Editing a nanobody against succinyl-diaminopimelate desuccinylase

The starting design is a nanobody (VHH) modelled against succinyl-diaminopimelate desuccinylase from Reinekea, or possibly one domain of it. Every complex described here is a computed model, and every outcome is a prediction drawn from such models.

Target sequence: MSNAPDIEIYIQELSTDRAIAWLESIFSEVKVAQKKKGMPKKAQPLTINWQGATIPAVVFEDVVPGFTSIWLDSPSLPWSDDRECASAAAQFLDLTVRVTAGSWQQDDNGDAWIEVLPNGSTHEISWKTD

Starting nanobody: QVQLVESGGGLVQPGGSLRLSCAASGFSVRYYGMNWVRQPPGKGLEWVSGIIALTDITTYADSVEGRFTIIRDNDKKMVYLQMTSLKTEDTAVYYCAREKDFFSDSDHPELEVEGQGTQVTVSS

Modelled complex:
């Protein structure tokens, strides 16, 4: 079994403050990190301490209009993949979450996504994010 | 697992154009500095171009500035190098490389070369 190197989920209409609050409910320590020059205004880097490791993270409001991404860079997260993370986020935040449908198995064109609803249901969708 | 697969190389005449592709898997290209490096015949690796994580800021080696354009497509997990006005000195194996450290400063990125590269040969 292998974990993906990172997790990235997209949450409809999530504020950075709510994203941080959710992450704080899961991880023992979440700190705001200093932005580098050139970073978008709406991208908030974080550092997360988890089980003795430091995990980089970014919360990026309106990365696609109406969506906030949360990105976490560790193979040792409480979720095995984006879909598991998306289900936890959707339930906790009561918001719609999207993840890519699966970059690992088949060539995808980048338009295939899974939408996860707060009630746990999922749907394949086509979503063009550029 | 992280993989980078380069393609699009070939034989072109001086003044010609090529577009190289880098297919990334196992990570999101938006959050990493992505770069092209090349190895000319009989030489070591030299850095060609980069795009800074989370930004649209692109950087270029002096020898290629104005001729090459790096492009990132986050949805398709692709990085491209659009090459124009090619010269014989551009002949090299081209590699796509990911920045190792998300928080490193952009001026001197530490890079990992993962793929087999793609050969570009510029010859009349």
């Amino acid at each position: 079994m292998s974990n993906a190197p990172d997790i990235e989920i997209y949450i409809q209409e999530l504020s950075t403050d709510r994203a941080i609050a959710w992450l704080e409910s899961i991880f023992s320590e979440v700190k705001v990190a200093q932005k580098k020059k050139g970073m978008p205004k709406k991208a908030q880097p974080l550092t997360i301490n988890w089980q003795g490791a430091t995990i980089p993270a970014v919360v990026f409001e309106d990365v696609v209009p109406g969506f906030t991404s949360i990105w976490l860079d560790s193979p040792s997260l409480p979720w095995s993949d984006d879909r598991e993370c998306a289900s936890a986020a959707a339930q906790f935040l009561d918001l719609t979450v999207r993840v890519t449908a699966g970059s690992w198995q088949q060539d995808d064109n980048g338009d295939a996504w899974i939408e996860v609803l707060p009630n746990g249901s999922t749907h394949e969708i086509s979503w063009k994010t550029d | 697992q992280v993989q980078l697969v380069e393609s699009g190389g070939g034989l072109v005449q001086p003044g010609g154009s090529l577009r190289l592709s880098c297919a990334a898997s196992g990570f999101s290209v938006r959050y990493y500095g992505m770069n092209w490096v090349r190895q000319p015949p009989g030489k070591g690796l030299e850095w060609v171009s980069g795009i800074i994580a989370l930004t649209d800021i692109t950087t270029y080696a002096d020898s290629v500035e104005g001729r090459f354009t790096i492009i990132r497509d986050n949805d398709k997990k692709m990085v491209y190098l659009q090459m124009t006005s090619l010269k014989t000195e551009d002949t090299a194996v081209y590699y796509c490389a990911r920045e190792k450290d998300f928080f490193s400063d952009s001026d001197h990125p530490e890079l990992e070369v993962e793929g087999q590269g793609t050969q570009v040969t510029v010859s009349s």

Numbering runs sequentially along each chain and follows no antibody scheme. The nanobody lies across the target's strands, with its Tyr31, Leu54 and Phe102 gathered around target Val58. Binder Arg30 forms a salt bridge with target Glu8, while the backbone of binder residues 102 to 104 hydrogen-bonds to Lys36 in a target loop. Each mutant is made from the working design, the best nanobody so far, and compared with it.

Mutant 1. Glutamate goes in place of Ser28, which hydrogen-bonds to target Glu8 and, through its backbone, to target Asp6. The edit is predicted to destabilize the complex and is dropped. Both bonds disappear, as does the one from binder Arg30 to target Tyr10. The new carboxylate sits close to Glu8, so charge repulsion is the likely cause.

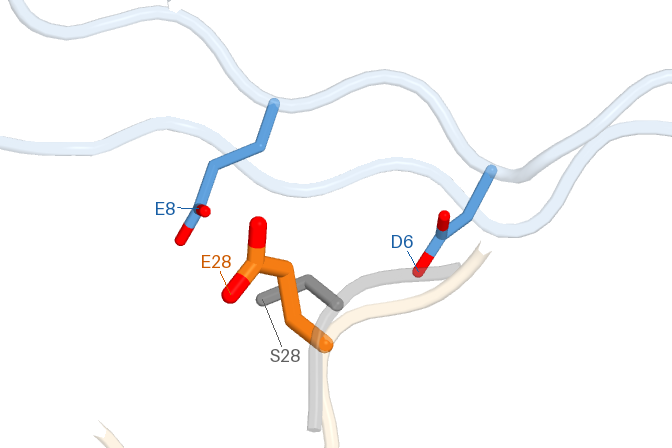
Glutamate (orange) in place of Ser28 (gray), with target Asp6 and Glu8 in blue. Here and below, any dashes link polar atoms that lie close in one sampled model; the text follows the consensus of the predictions, so the two can differ.

Mutant 2. This mutant has proline in place of Gly26 and glutamate in place of Phe102. The glycine only grazes target Pro5 and Asp6, whereas the phenylalanine rests against target Pro45, Val58 and Trp71. Predicted binding is reduced, and neither edit is kept. The model yields no reliable placement for the nanobody. A charge on a hydrophobic patch is probably costly, though proline could also strain the backbone.

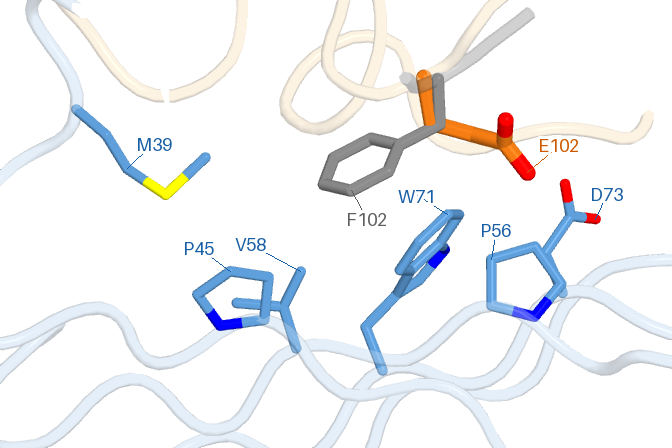
Glutamate in place of Phe102, with target Pro45, Pro56, Val58 and Trp71.

Mutant 3. Arginine is put in place of Tyr31, which hydrogen-bonds to target Glu8 and Ser69 and lies against Glu8, Val58 and Trp71. Predicted binding is greatly reduced, so tyrosine stays. The nanobody finds no dependable position, leaving no new contacts to read. Arginine could in principle pair with Glu8, but it may fit this partly hydrophobic site poorly.

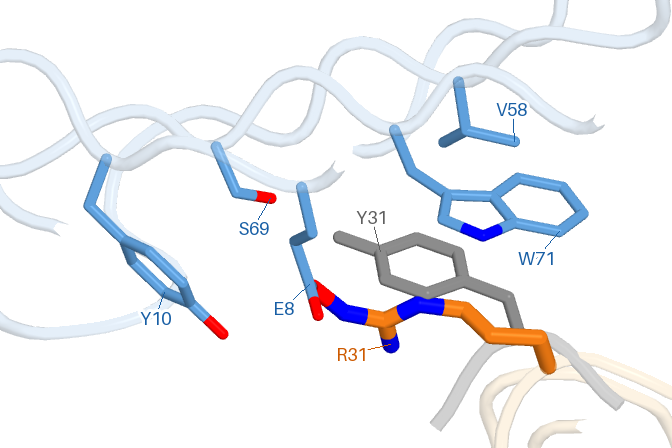
Arginine in place of Tyr31, with target Glu8, Val58, Ser69 and Trp71.

Mutant 4. Threonine stands in place of Ile57, which just brushes target Gly38. Predicted binding is essentially unchanged, and the working design keeps isoleucine. Threonine makes no lasting contact with the target. Elsewhere gains accompany losses: binder Leu54 reaches target Pro40, for example, while binder Phe103 leaves target Ala33. Position 57 seems peripheral enough to accept a smaller, more polar side chain.

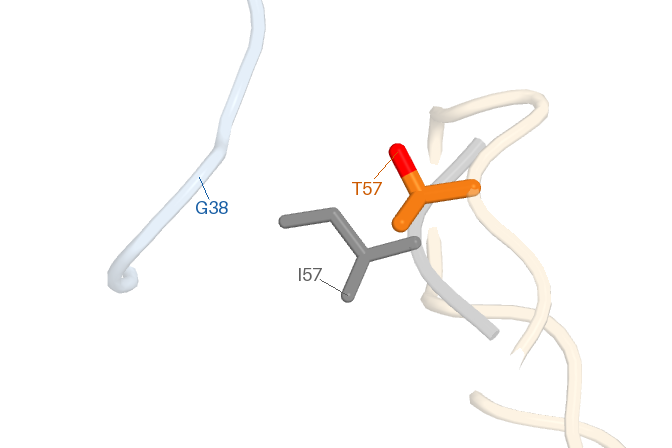
Threonine in place of Ile57, with target Gly38.

Mutant 5. The edits are serine in place of Thr55, which leans on target Gly38, and aspartate in place of Ser104, whose backbone hydrogen-bonds to target Lys36. The modelled interface improves, and both edits enter the working design. The nanobody shifts, leaving each new residue in only faint contact with its partner. Binder Leu54 now meets target Pro40, and binder Glu99 forms a salt bridge with Lys36, although binder Ser28 loses its bond to target Glu8. The benefit may come from this reseating, which cannot be assigned to either edit alone.

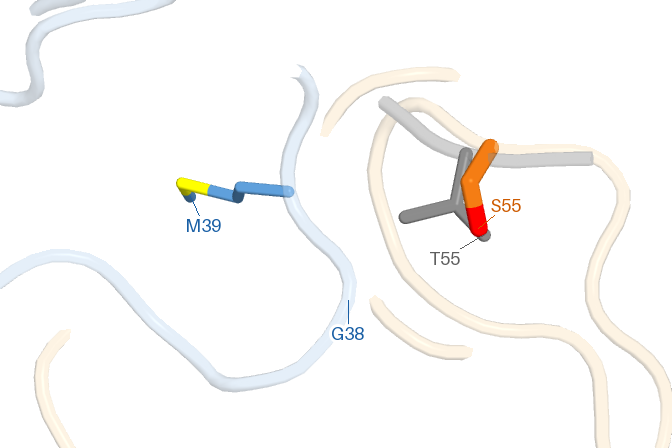
Serine in place of Thr55, with target Gly38 and Met39.

Mutant 6. Valine in place of Tyr31 comes together with isoleucine in place of Asp104. The tyrosine contacts target Glu8, Val58 and Trp71, and the aspartate skims target Lys36. The modelled interface deteriorates sharply, and the pair is discarded. No convincing arrangement of the complex emerges. Valine has neither the reach nor a polar tip to bond with Glu8, a plausible cause, though isoleucine may contribute.

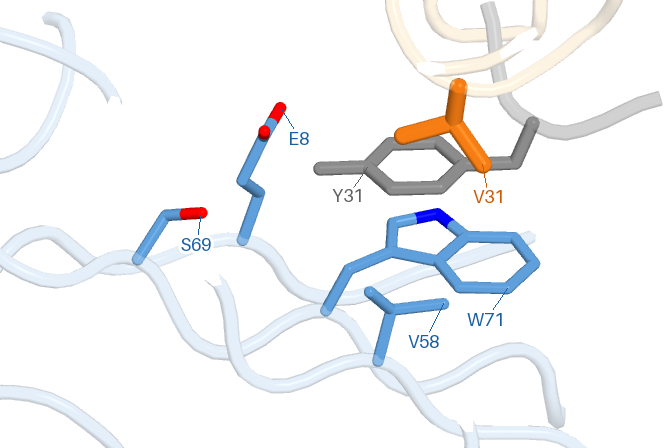
Valine in place of Tyr31, with target Glu8, Val58, Ser69 and Trp71.

Mutant 7. Tryptophan goes in place of Tyr31, enlarging the residue that bonds to target Glu8 and covers target Val58 and Trp71. The edit is predicted to destabilize the complex severely and is not kept. Tryptophan retains those contacts and adds target Phe60 and Ser69, while binder Phe102 trades packing against target Pro45 for Lys36. The contacts do not readily explain so large a loss, although the bigger ring may crowd the site.

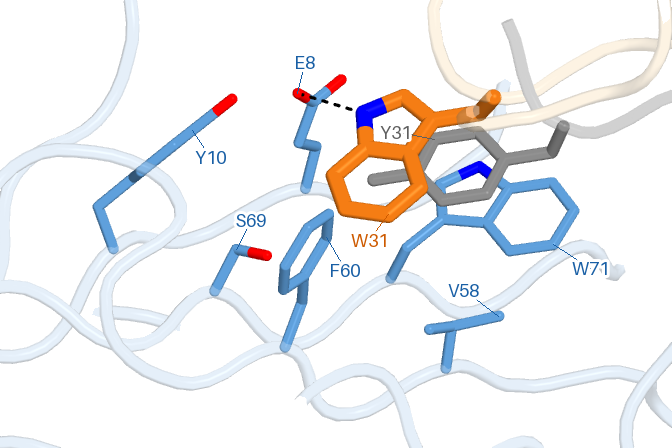
Tryptophan in place of Tyr31, with target Glu8, Val58, Phe60, Ser69 and Trp71.

Mutant 8. Leucine is put in place of Ser55, which lightly touches target Gly38. Predicted binding is much reduced, and serine remains. The new leucine settles against target Pro40, but neighbouring binder Leu54 loses target Val58. Bulk at position 55 may therefore buy a loop contact at the expense of a more useful one on the strands.

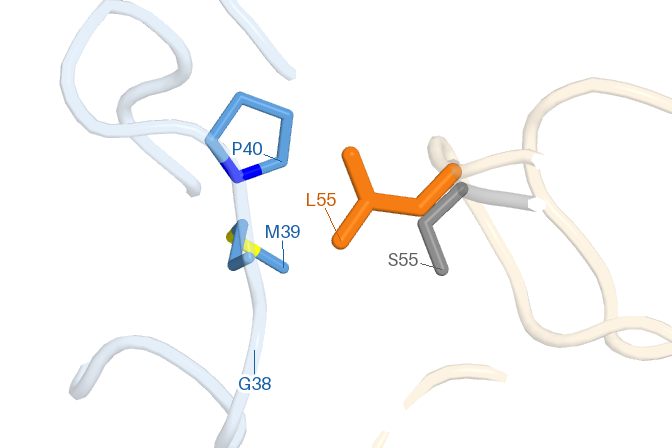
Leucine in place of Ser55, with target Gly38, Met39 and Pro40.

Mutant 9. This mutant carries tyrosine in place of Phe102 and leucine in place of Phe103. The first phenylalanine sits against target Pro45, Pro56, Val58 and Trp71, the second against target Ala33, Thr47, Thr54 and Pro56. The modelled interface deteriorates greatly, so both phenylalanines stay. Tyrosine hydrogen-bonds to the backbone of target Leu46 and Ala57 but leaves Pro45, which becomes leucine's only packing partner. The new bonds apparently cannot repay the lost aromatic packing, though each edit's share is unknown.

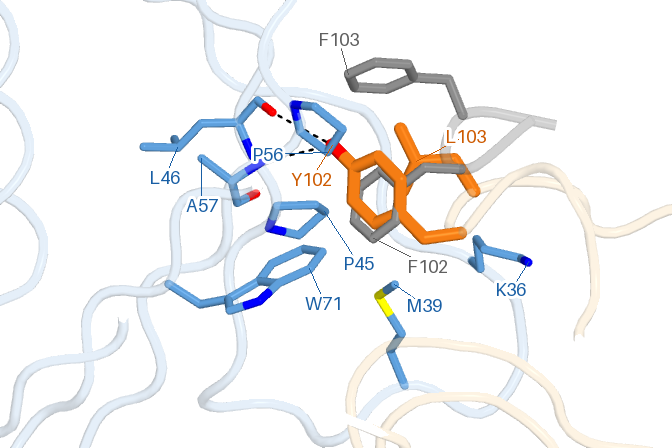
Tyrosine in place of Phe102 and leucine in place of Phe103, with target Pro45, Leu46, Pro56, Ala57 and Trp71.

Mutant 10. Lysine in place of Tyr31 is paired with threonine in place of Asp105. The tyrosine engages target Glu8, Val58 and Trp71, while the aspartate hydrogen-bonds to target Gln34 and lies against target Lys36. Predicted binding is about the same, and neither edit is adopted. Lysine forms a salt bridge with Glu8 and still touches Trp71, and threonine rests on Gln34 and Lys36. Slimmer at its tip than arginine, lysine may fit well enough for the charge pair to offset the missing ring, or threonine may be compensating.

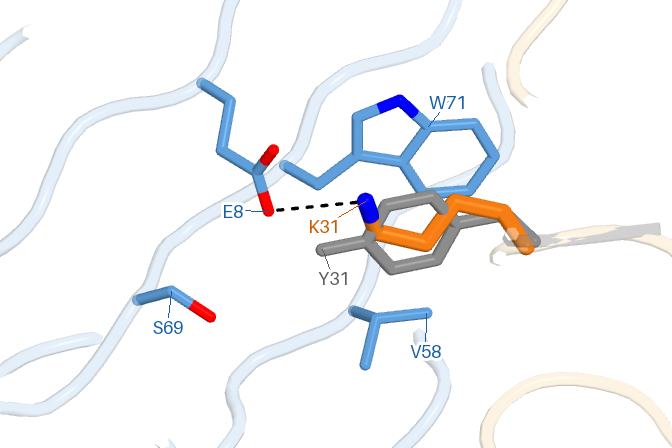
Lysine in place of Tyr31, with target Glu8, Val58, Ser69 and Trp71.

Mutant 11. Aspartate stands in place of Phe103, whose ring spans target Ala33, Thr47, Thr54 and Pro56. The edit is predicted to destabilize the complex and is set aside. Of those partners, only Thr47 remains. A short, charged side chain probably cannot cover this broad, uncharged surface.

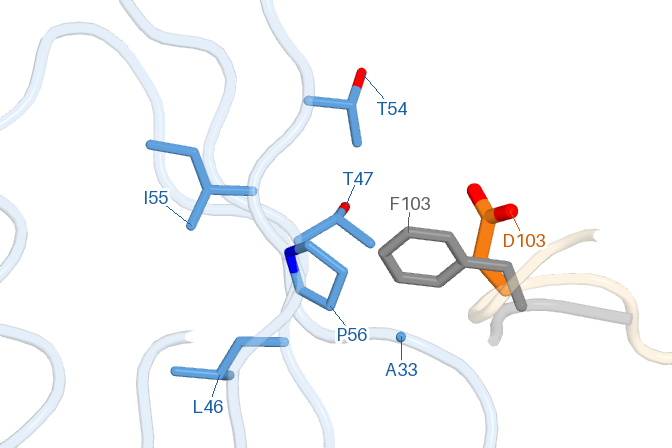
Aspartate in place of Phe103, with target Ala33, Thr47, Thr54 and Pro56.

Mutant 12. The edits are threonine in place of Gly26 and isoleucine in place of Val29. Neither old residue has a persistent contact with the target in the working design. Predicted binding is improved, and both edits are carried forward. Threonine grazes target Pro5 and Asp6, while isoleucine makes no steady contact. Binder Ser28 regains its bond to target Glu8, and binder Arg30 and Phe102 gain packing against target Val63 and Lys36, respectively. The pair may act indirectly, shaping the loop so that other residues sit better.

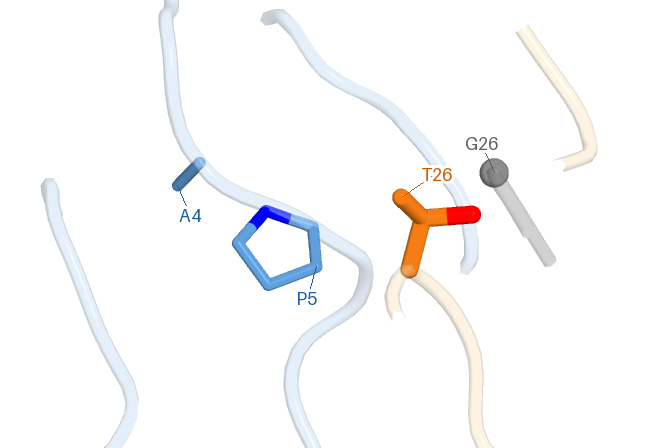
Threonine in place of Gly26, with target Ala4 and Pro5.

Mutant 13. Glycine goes in place of Ser55 and glutamate in place of Ile57, two residues in glancing contact with target Gly38. The pair is predicted to destabilize the complex strongly and is dropped. Neither new residue holds a target contact. Binder Leu54 loses target Val58, and binder Glu99 loses its salt bridge to target Lys36. Added flexibility or added charge may unsettle the loop carrying Leu54.

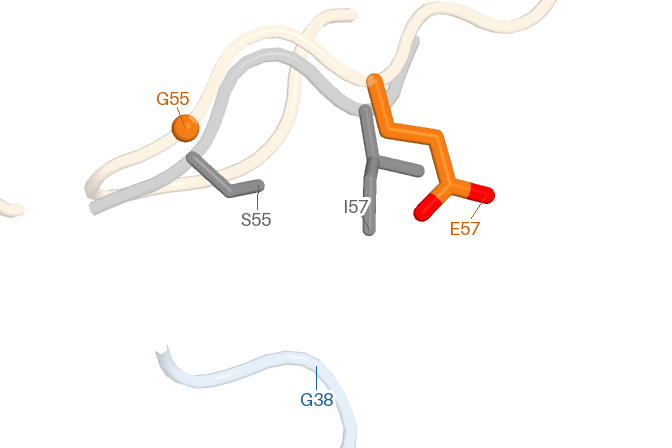
Glycine in place of Ser55 and glutamate in place of Ile57, with target Gly38.

Mutant 14. Arginine in place of Tyr31 is combined with phenylalanine in place of Leu54. The tyrosine contacts target Glu8, Val58, Ser69 and Trp71, and the leucine nestles among target Met39, Pro40, Val58 and Phe60. Predicted binding is greatly reduced, and the working design stands. The nanobody cannot be placed with confidence. Arginine alone has a similar effect in mutant 3, so little can be inferred about the phenylalanine except that it offers no rescue.

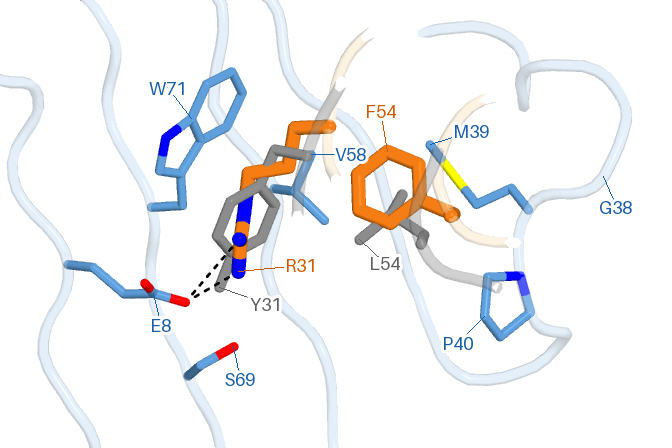
Phenylalanine in place of Leu54 and arginine in place of Tyr31, with target Glu8, Met39, Pro40, Val58 and Trp71.

Mutant 15. Arginine is put in place of Tyr32, which lies against target Trp71 and Asp73 and hydrogen-bonds to the latter. The edit is predicted to stabilize the complex and joins the working design. Arginine forms a salt bridge with Asp73, and binder Arg30 gains contact with target Phe60. Matching the aspartate's charge seems to outweigh the loss of both the ring's packing and the salt bridge from binder Glu99 to target Lys36.

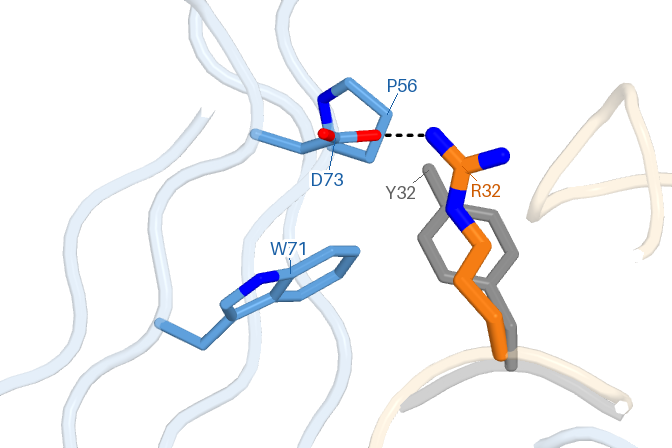
Arginine in place of Tyr32, with target Pro56, Trp71 and Asp73.

Mutant 16. Methionine stands in place of Tyr31, which hydrogen-bonds to target Glu8 and Ser69 and rests on target Val58 and Trp71. The modelled interface deteriorates sharply, and tyrosine is retained. Methionine still touches Val58 and Trp71 but makes neither hydrogen bond. Binder Arg30 also leaves target Phe60 and switches its salt bridge from Glu8 to target Asp130. Hydrophobic contact alone appears insufficient to hold the polar network around Glu8 together.

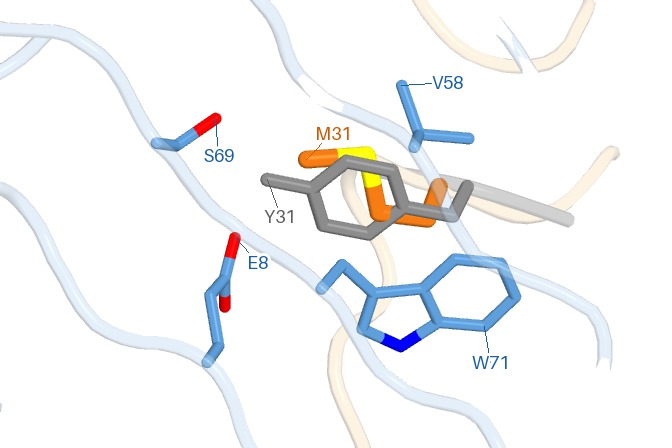
Methionine in place of Tyr31, with target Glu8, Val58, Ser69 and Trp71.

The best design overall is mutant 15, which differs from the start by carrying Thr26, Ile29, Arg32, Ser55 and Asp104. Its predicted binding is greatly improved over the starting design, and its interface is modelled with confidence.

Final nanobody: QVQLVESGGGLVQPGGSLRLSCAASTFSIRYRGMNWVRQPPGKGLEWVSGIIALSDITTYADSVEGRFTIIRDNDKKMVYLQMTSLKTEDTAVYYCAREKDFFDDSDHPELEVEGQGTQVTVSS

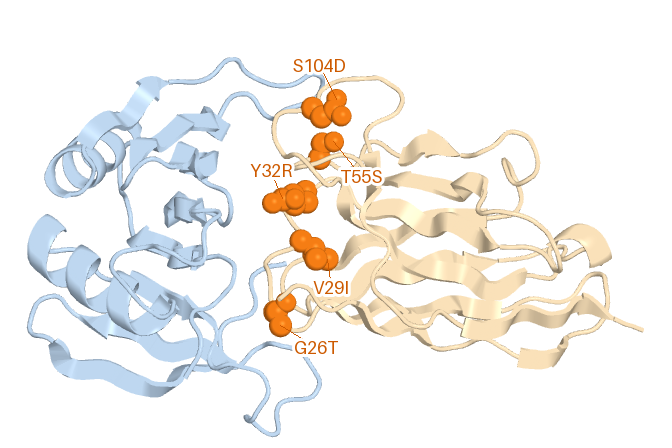
The whole final complex, with the target in pale blue, the binder in pale orange and the side chains that differ from the start as orange spheres.

Against this target, the predictions favor a hydrophobic centre bordered by well-matched polar groups. Binder Tyr31, Leu54 and Phe102 cover the surface around target Val58, and binder Phe103 extends that cover to target Thr47 and Pro56. Phenylalanine is favored at 102 and 103, where the edits tried, alone or in pairs, all reduce predicted binding. At 31, tyrosine combines packing with hydrogen bonds to target Glu8 and Ser69. Arginine, tryptophan and methionine each fare much worse there, as does valine in a paired edit; only lysine, also paired, holds level.

Around that centre, the models favor arginine at binder positions 30 and 32, facing target Glu8 and Asp73, and a small, neutral hydrogen-bonding residue at 28. Binder Thr26 with Ile29, and Ser55 with Asp104, help as pairs despite little direct contact. The predictions argue against negative charge at 28 or on the hydrophobic patch, bulk at 55, and glycine at 55 combined with glutamate at 57. The last two both separate binder Leu54 from target Val58, a contact that appears worth preserving.